How a two-helix minibinder sits on the TTC23L repeat domain, swap by swap

The target is the tetratricopeptide repeat domain of TTC23L (tetratricopeptide repeat domain 23 like), and the surface in question is a run of its helices with a short loop. The middle is greasy: target V20, L23, L24 and A27, with M30 towards one end and I13 in the loop at the other. Around that sit groups that want polar partners, namely E19, Y28, Y43 and K46. Repeats of this family commonly serve as docking surfaces for other proteins.

Target: QAYSICVSSFTEISPQTAEVGALLAKAYAMSGDPQHRDAVEVYFIKSINAYQATLGTKNRETLAIIEEFCNWLAQIGKKQEAYRLLKASLKSQVISYGDCSEKVAETLYNMGTICFAKGEVRKANHLLRKCLMIQILIYGNDHSKSRETKNLLTLIQRASKSPSRWKREAIPGRRNSVCKGTEV

The binder is a 63-residue minibinder that lays two helices across this surface. Helix 1 contributes L14, V18, L21 and R22, with R22 forming a salt bridge to target E19. Helix 2 contributes I43, I46, A47, F50, D51 and I54. F50 touches the most target residues, and D51 reaches both Y43 and K46.

Starting binder: MSNEEIIKIIDKELREQVKILRKIEKALASGNSEGKPYKAKIIEIIAENFDEEIKILKEVLKQ

In silico complex, binder last:
Amino acid sequence: QAYSICVSSFTEISPQTAEVGALLAKAYAMSGDPQHRDAVEVYFIKSINAYQATLGTKNRETLAIIEEFCNWLAQIGKKQEAYRLLKASLKSQVISYGDCSEKVAETLYNMGTICFAKGEVRKANHLLRKCLMIQILIYGNDHSKSRETKNLLTLIQRASKSPSRWKREAIPGRRNSVCKGTEV
Amino acid sequence: MSNEEIIKIIDKELREQVKILRKIEKALASGNSEGKPYKAKIIEIIAENFDEEIKILKEVLKQ
Repeated sequence: QAYSICVSSFTEISPQTAEVGALLAKAYAMSGDPQHRDAVEVYFIKSINAYQATLGTKNRETLAIIEEFCNWLAQIGKKQEAYRLLKASLKSQVISYGDCSEKVAETLYNMGTICFAKGEVRKANHLLRKCLMIQILIYGNDHSKSRETKNLLTLIQRASKSPSRWKREAIPGRRNSVCKGTEV
Repeated sequence: MSNEEIIKIIDKELREQVKILRKIEKALASGNSEGKPYKAKIIEIIAENFDEEIKILKEVLKQ
């Protein structure tokens, strides 16, 4: 009886701690004040930790709060941090939503756009091709989301073939003005 | 005071914090800027109380 009562009390409080943390994070984020960015991060992390400890890493509420945090990180320009969290949660998303789900496709799309913004063209291409495969299976070839991903893949291929981009990003002292044998 | 009594008090406080934060979230989402400095003060107070409640819970559950 005493053990059962203690376990019940802990269960009732654990969801409340996660929910208060999530609500605090959202309230600070909605203020839009850059001064509060540290508070937003602190309370998202506290909320995520509480959800993971009580409901598990595969639970849809846990995944939802991670997605909200990732969206906020991307919004304020912390795209690499958003990428790491999306990558870390991907296996749990596959288990919870299925490998051919809208959620998995959205995650791959977001990871791909971050990689492209960082100049990681091969990685971006890989992630977006996986996204497109899922989108074609779900929506068909002509759906607006499938076309959007195809258009982005085409843009990536054009950007990777631009010689002026290579020249601007060349390492000082290793510049290949004629693109010959001194490349790293 | 027993650990279970402490947990009950904190649980009640957390439930009140949820109610207040949900009202603030709704007001902010609707674009209502009336009382914005007052709402910001309330958020800070709740955040401080929440941090303290978490410390207390960690000590209670550790035992």

Structures and binding changes alike came from a structure prediction model, scored at the interface; nothing here was measured in a lab. Each variant below was built on the incumbent, meaning the best design up to that point.

1. The first variant was I46L, in helix 2. I46 packed against target L24 in the greasy middle. If the binder underwent this swap, its complex with the target was predicted to form far less readily, so the starting design stayed the incumbent. The model gave no pose for L46 that could be trusted, so there are no new contacts to read. Leucine is as greasy as isoleucine and the same size, so my inference is that the side chain's shape mattered here.

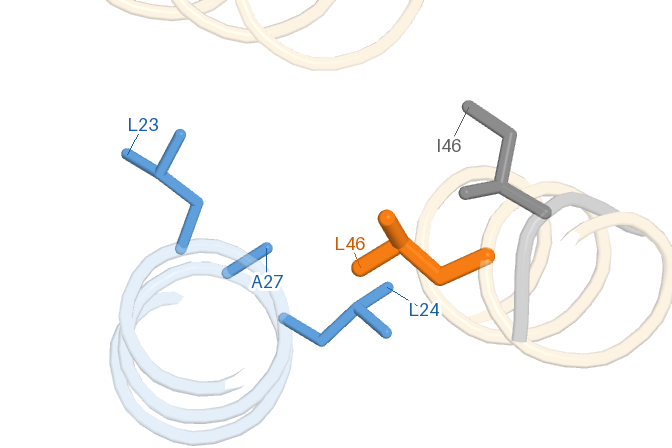
I46L, with the old side chain in gray, the new one in orange and target residues L23, L24 and A27 in blue. Each close-up shows one of several predicted models, with close polar atoms joined by dashes; the description keeps to bonds found in a majority of the models.

2. Next came A40I, near the start of helix 2. A40 had no lasting contact with the target. The predicted binding call for A40I was a gain, and it became the new incumbent. I40 packed on target S31, and the whole pose shifted. E25 then packed on M30, while K36 packed on S31 and hydrogen-bonded to its backbone. A larger greasy side chain probably helped by covering surface that alanine was too small to reach.

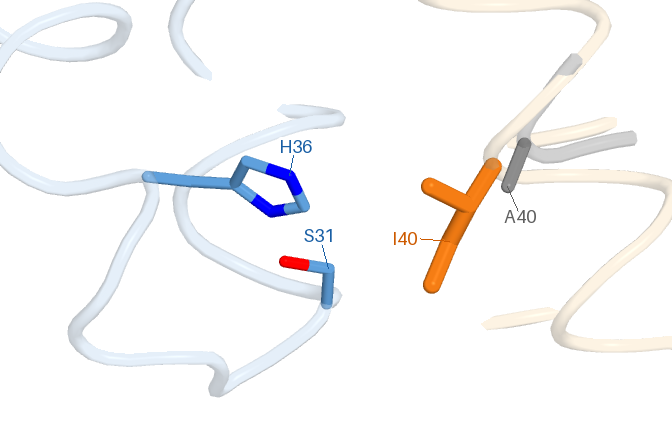
A40I beside target residues S31 and H36.

3. E44H changed a helix 2 residue that packed on target Y28. Here's my read on E44H: probably no real difference in predicted affinity, and the incumbent stayed. H44 still packed on Y28 and added a hydrogen bond to it. Histidine can do both, but the extra bond did not seem to buy anything the model valued.

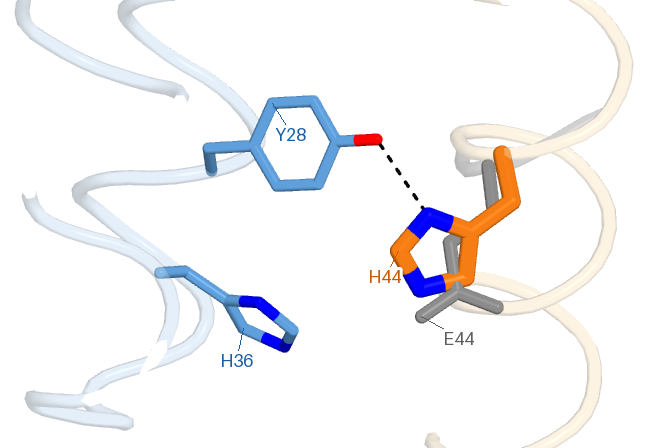
E44H beside target residues Y28 and H36.

4. This variant joined two swaps, L14F+I54M. L14, in helix 1, packed on target Q16, T17 and V20; I54, in helix 2, packed on T17. As a result of L14F+I54M, predicted affinity dropped sharply, and the incumbent was kept. Neither new side chain had a position worth trusting. Phenylalanine is bulkier than leucine and may have crowded the site, but with both swaps made together the blame can't be assigned.

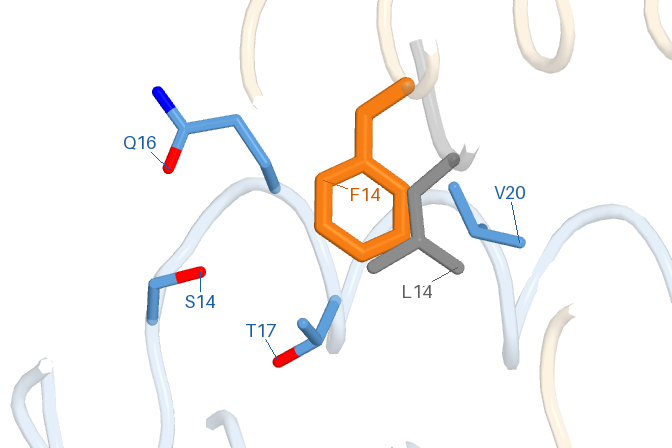
L14F, from the L14F+I54M variant, beside target residues S14, Q16, T17 and V20.

5. I7K swapped a greasy residue for a charged one near the start of helix 1. I7 had packed on target I13 in the starting design, but in the incumbent it held no steady contact. Given I7K, the model expected improved binding, and the swap was carried forward. K7 made no steady contact either, so the contacts don't explain the gain. A lysine may simply suit an exposed spot better than an isoleucine does.

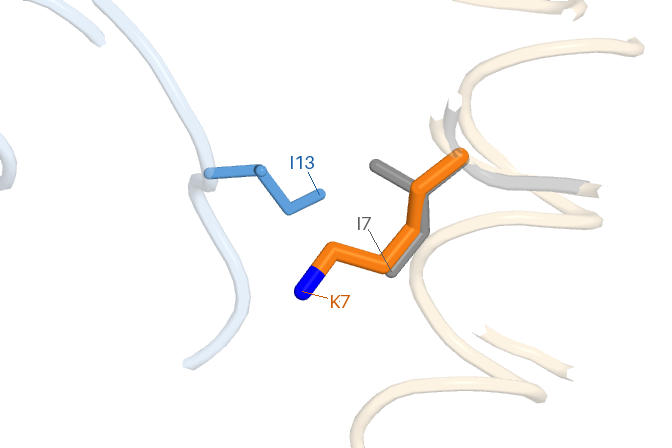
I7K beside target residue I13.

6. L61A trimmed a residue near the end of helix 2, where L61 packed on target I13. Here L61A lowered predicted binding by a wide margin, and the incumbent held. The pose was too uncertain to show what A61 did. The likely reason is lost greasy contact, since alanine is much smaller than leucine.

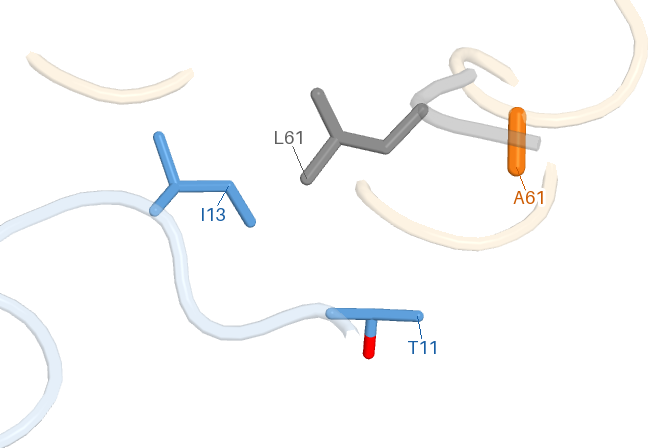
L61A beside target residues T11 and I13.

7. I54L went into helix 2, where I54 packed on target T17. If the binder underwent I54L, its complex was predicted to form about as readily as before, so the incumbent remained. L54 packed on T17 just as I54 had. The two side chains are equal in size and greasiness, which probably explains the tie.

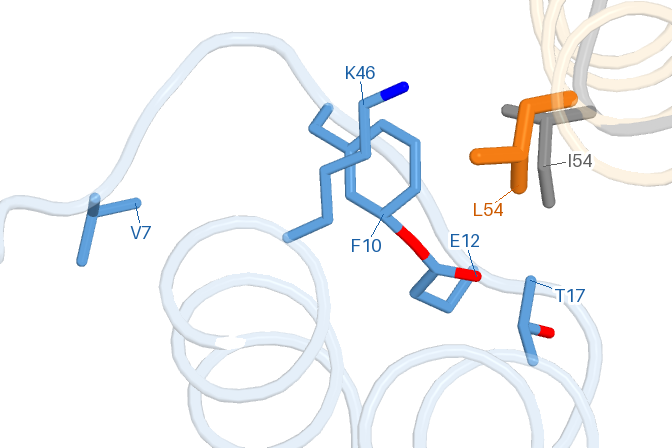
I54L beside target residues V7, F10, E12, T17 and K46.

8. F50V struck the middle of helix 2. F50 packed on five target residues: T17, V20, G21, L24 and Y43. The predicted binding call for F50V was a heavy loss, and it was dropped. V50 kept only V20 and L24. Nearby, L14 let go of Q16 and Q17 let go of V20, although V18 picked up V20 and E44 gained a hydrogen bond to H36. Valine is probably too small to fill the space the aromatic ring had occupied.

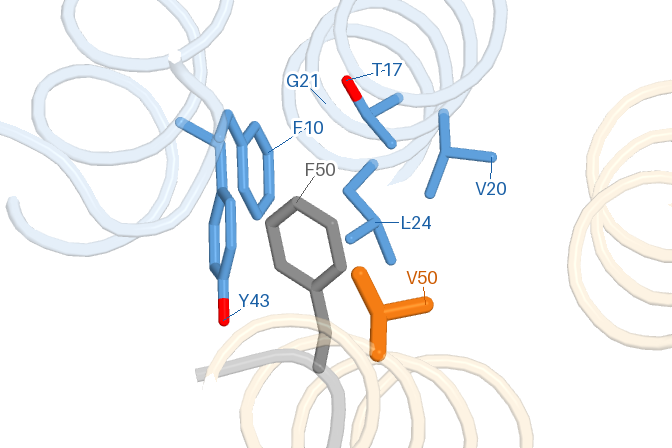
F50V beside target residues F10, T17, V20, G21, L24 and Y43.

9. K58R exchanged one positive charge for another in helix 2, at a residue with no steady target contact. Here's my read on K58R: probably a large loss in affinity, going by the prediction, so the incumbent stood. R58 could not be placed with any confidence. The contacts offer no explanation, and since the charge is unchanged, I wouldn't invent one.

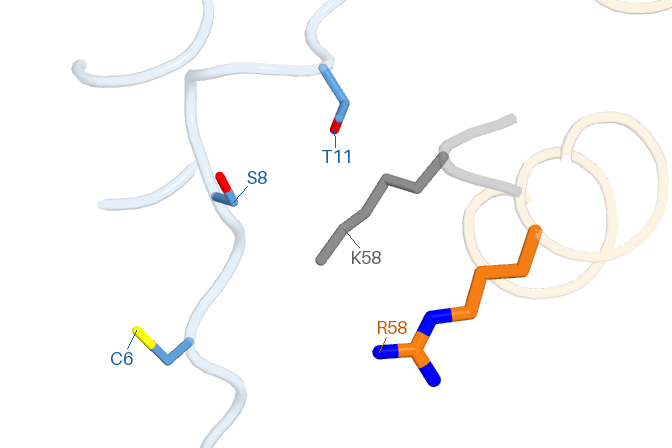
K58R beside target residues C6, S8 and T11.

10. I40S+K62W was another double. I40 packed on target S31 and H36, while K62, next to last in the chain, had no steady contact. As a result of I40S+K62W, predicted affinity fell a long way, and neither swap was kept. Both new residues lacked a dependable pose. Serine gives up the greasy bulk of I40, which may have hurt, but the tryptophan could be equally responsible.

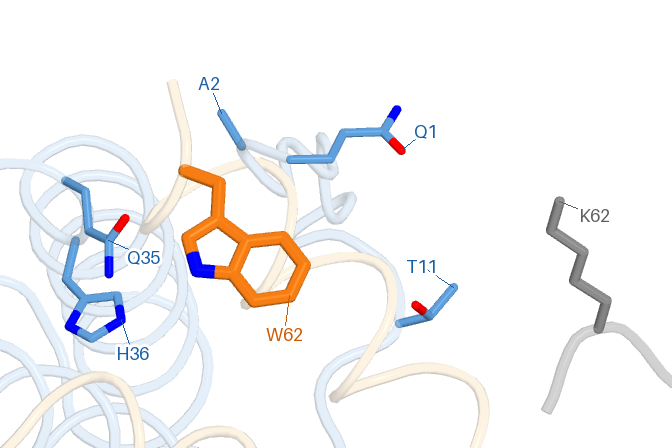
K62W, from the I40S+K62W variant, beside target residues Q1, A2, T11, Q35 and H36.

11. A47L put a larger side chain in helix 2, where A47 packed on target L24 and Y43. Given A47L, the model expected severely diminished binding, and the incumbent was unchanged. No reliable placement for L47 emerged. Alanine already sat against the target, so the probable problem is that there was no room for leucine's extra bulk.

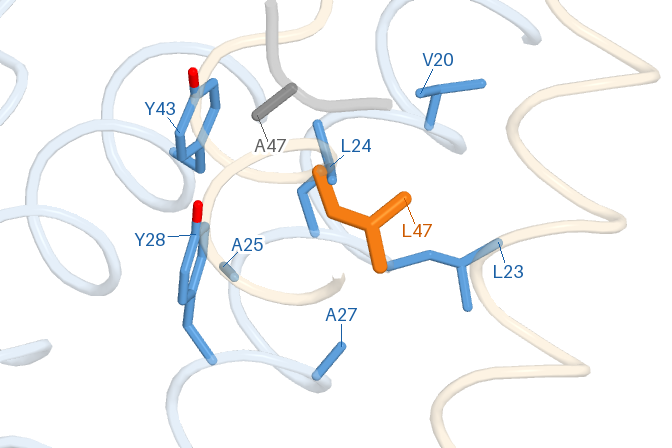
A47L beside target residues V20, L23, L24, A25, A27, Y28 and Y43.

12. L61V returned to the residue that packed on target I13, this time with a milder trim. Here L61V lowered predicted binding greatly, and leucine stayed. Again the model had no firm pose to offer. Valine is greasy but shorter than leucine, so, as with L61A, lost reach is the likely cause.

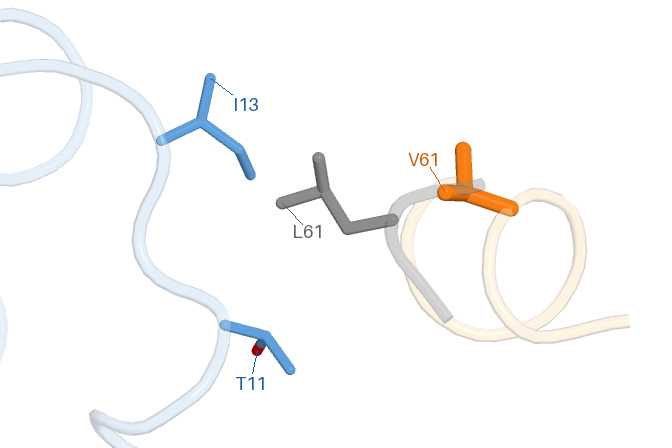
L61V beside target residues T11 and I13.

13. F50Y kept the aromatic ring at position 50 and added a hydroxyl. F50 still packed on target T17, V20, G21, L24 and Y43. If the binder underwent F50Y, its complex was predicted to form far less readily, so the incumbent was retained. The pose shifted, and Y50 ended up with no steady target contact at all. A polar hydroxyl probably fits poorly in such a greasy pocket.

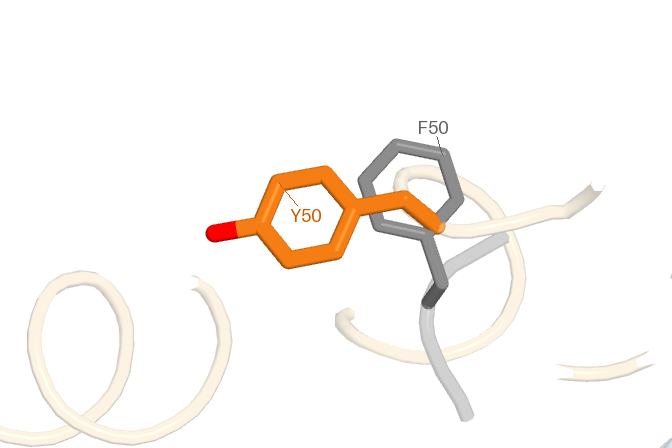
F50Y, old and new side chains, with no target residue close enough to be drawn.

14. E25N altered helix 1 where E25 packed on target K26 and M30. The predicted binding call for E25N was a steep loss, and the swap was not kept. N25 had no pose solid enough to interpret. Asparagine is shorter and lacks the negative charge that glutamate can offer to K26, and either could be the reason.

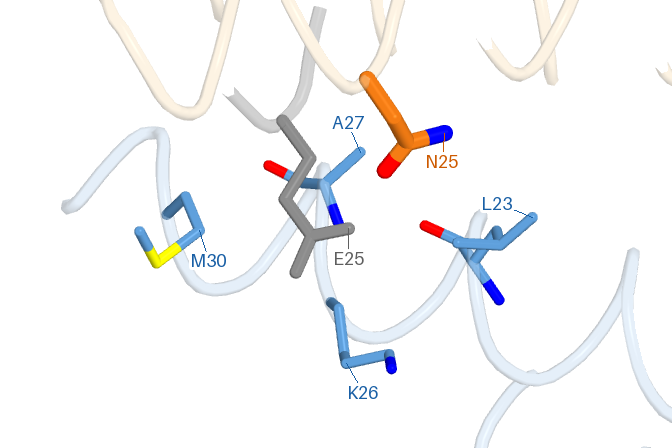
E25N beside target residues L23, K26, A27 and M30.

15. A29N+E44K paired a swap at the end of helix 1 with one in helix 2. A29 had only a marginal contact with target M30, and E44 packed on Y28. Here's my read on A29N+E44K: probably no real difference in predicted affinity, so the incumbent carried on. N29 packed on M30 and K44 packed on Y28. Contacts of the same kind before and after fit a flat result, though two swaps could also have offset each other.

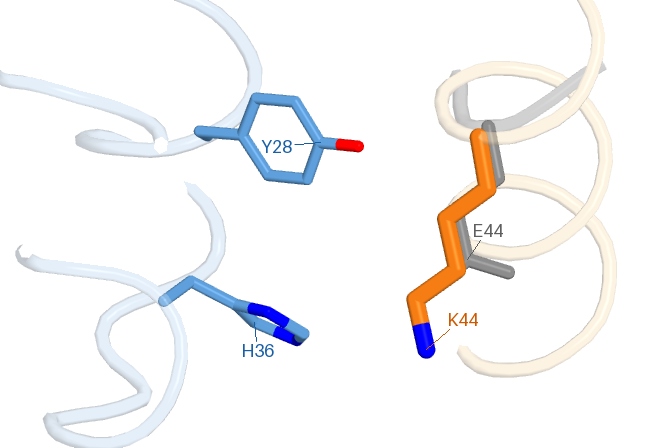
E44K, from the A29N+E44K variant, beside target residues Y28 and H36.

16. Q17N shortened a helix 1 side chain that packed on target V20. As a result of Q17N, predicted affinity decreased, and glutamine stayed. N17 made only glancing contact with V20, while the backbone of A47 gained a hydrogen bond to Y43. Asparagine has the same polar group on a shorter chain, so lost reach is the probable reason.

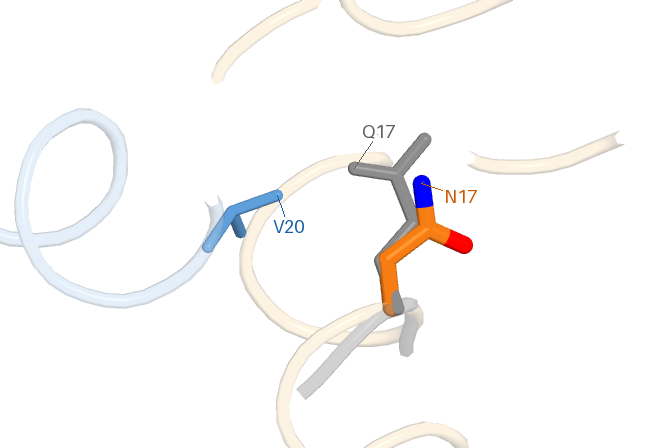
Q17N beside target residue V20.

17. E25I+E44H revisited two positions together. E25 packed on target K26 and M30, and E44 packed on Y28. Given E25I+E44H, the model expected improved binding, and both swaps went into the new incumbent. I25 packed on L23, K26, A27 and M30, while H44 packed on Y28 and hydrogen-bonded to it. E44H alone had been neutral on an earlier incumbent, so the greasy I25 probably did most of the work, but E25I was never tried alone.

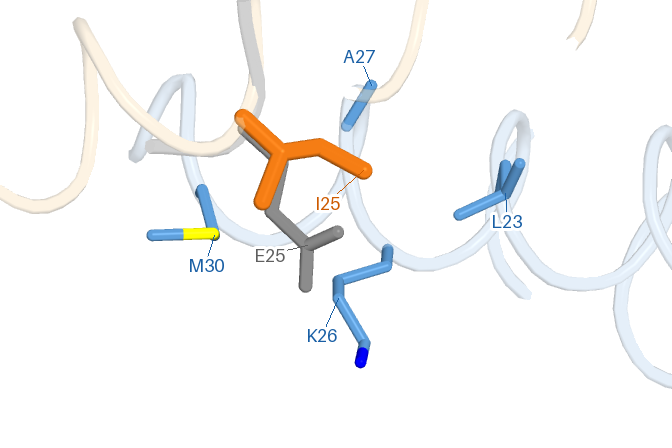
E25I, from the E25I+E44H variant, beside target residues L23, K26, A27 and M30.

18. V18I+V60I lengthened one greasy side chain in each helix. V18 packed on target E19 and L23, and V60 only grazed E12. Here V18I+V60I kept predicted binding steady, so the incumbent was not replaced. I18 reached Q16 and V20 as well as E19 and L23, I60 had no steady contact, and L57 gained packing on I13. Why the added contacts brought no gain isn't clear from the contacts themselves.

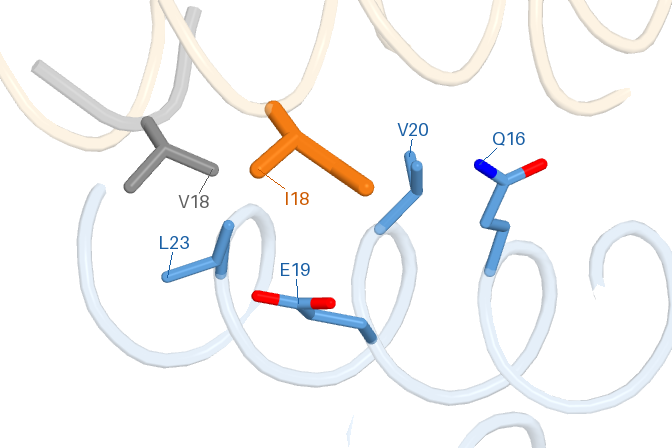
V18I, from the V18I+V60I variant, beside target residues Q16, E19, V20 and L23.

That leaves the variant from paragraph 17 as the overall best. It carries I7K, A40I, E25I and E44H, and it was predicted to bind far better than the starting design.

Best design: MSNEEIKKIIDKELREQVKILRKIIKALASGNSEGKPYKIKIIHIIAENFDEEIKILKEVLKQ

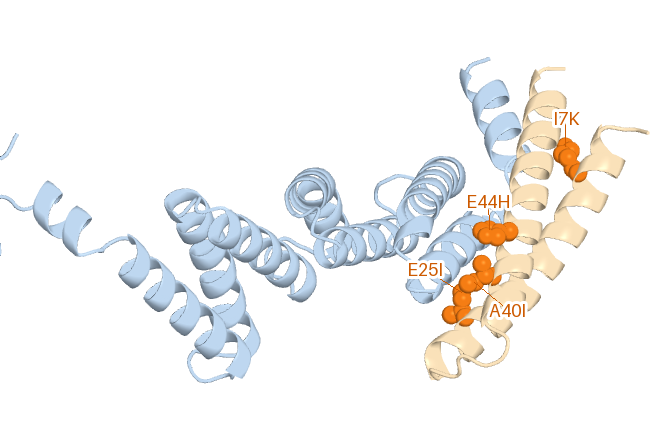
The whole final complex, with the target in pale blue, the binder in pale orange and the changed side chains as orange spheres.

So what does this target want, going by the predictions? Above all, a phenylalanine at 50, set among T17, V20, G21, L24 and Y43; both valine and tyrosine were heavy losses. Around it, keep isoleucine at 46 and a small alanine at 47, since leucine failed at each. Keep leucine at 61, because alanine and valine both fell well short.

At the M30 end, the predictions favor greasy bulk. Isoleucine at 40 beat alanine, and isoleucine at 25 came with a gain, though alongside E44H. Asparagine at 25 is one to avoid. Position 44 is forgiving: glutamate and histidine scored alike, and lysine was neutral alongside A29N. Position 54 took isoleucine or leucine equally well.

For polar side chains, keep glutamine at 17, which outdid the shorter asparagine, and lysine at 58, even though its contacts don't say why. Lysine at 7 was favored over isoleucine, and in the final model it forms a salt bridge with target E12. R22 to E19 and D51 to K46 are matching charge pairs that were never tested, so I'd leave them alone. Be wary of L14F, I54M, I40S and K62W too, remembering that each was seen only as half of a losing pair.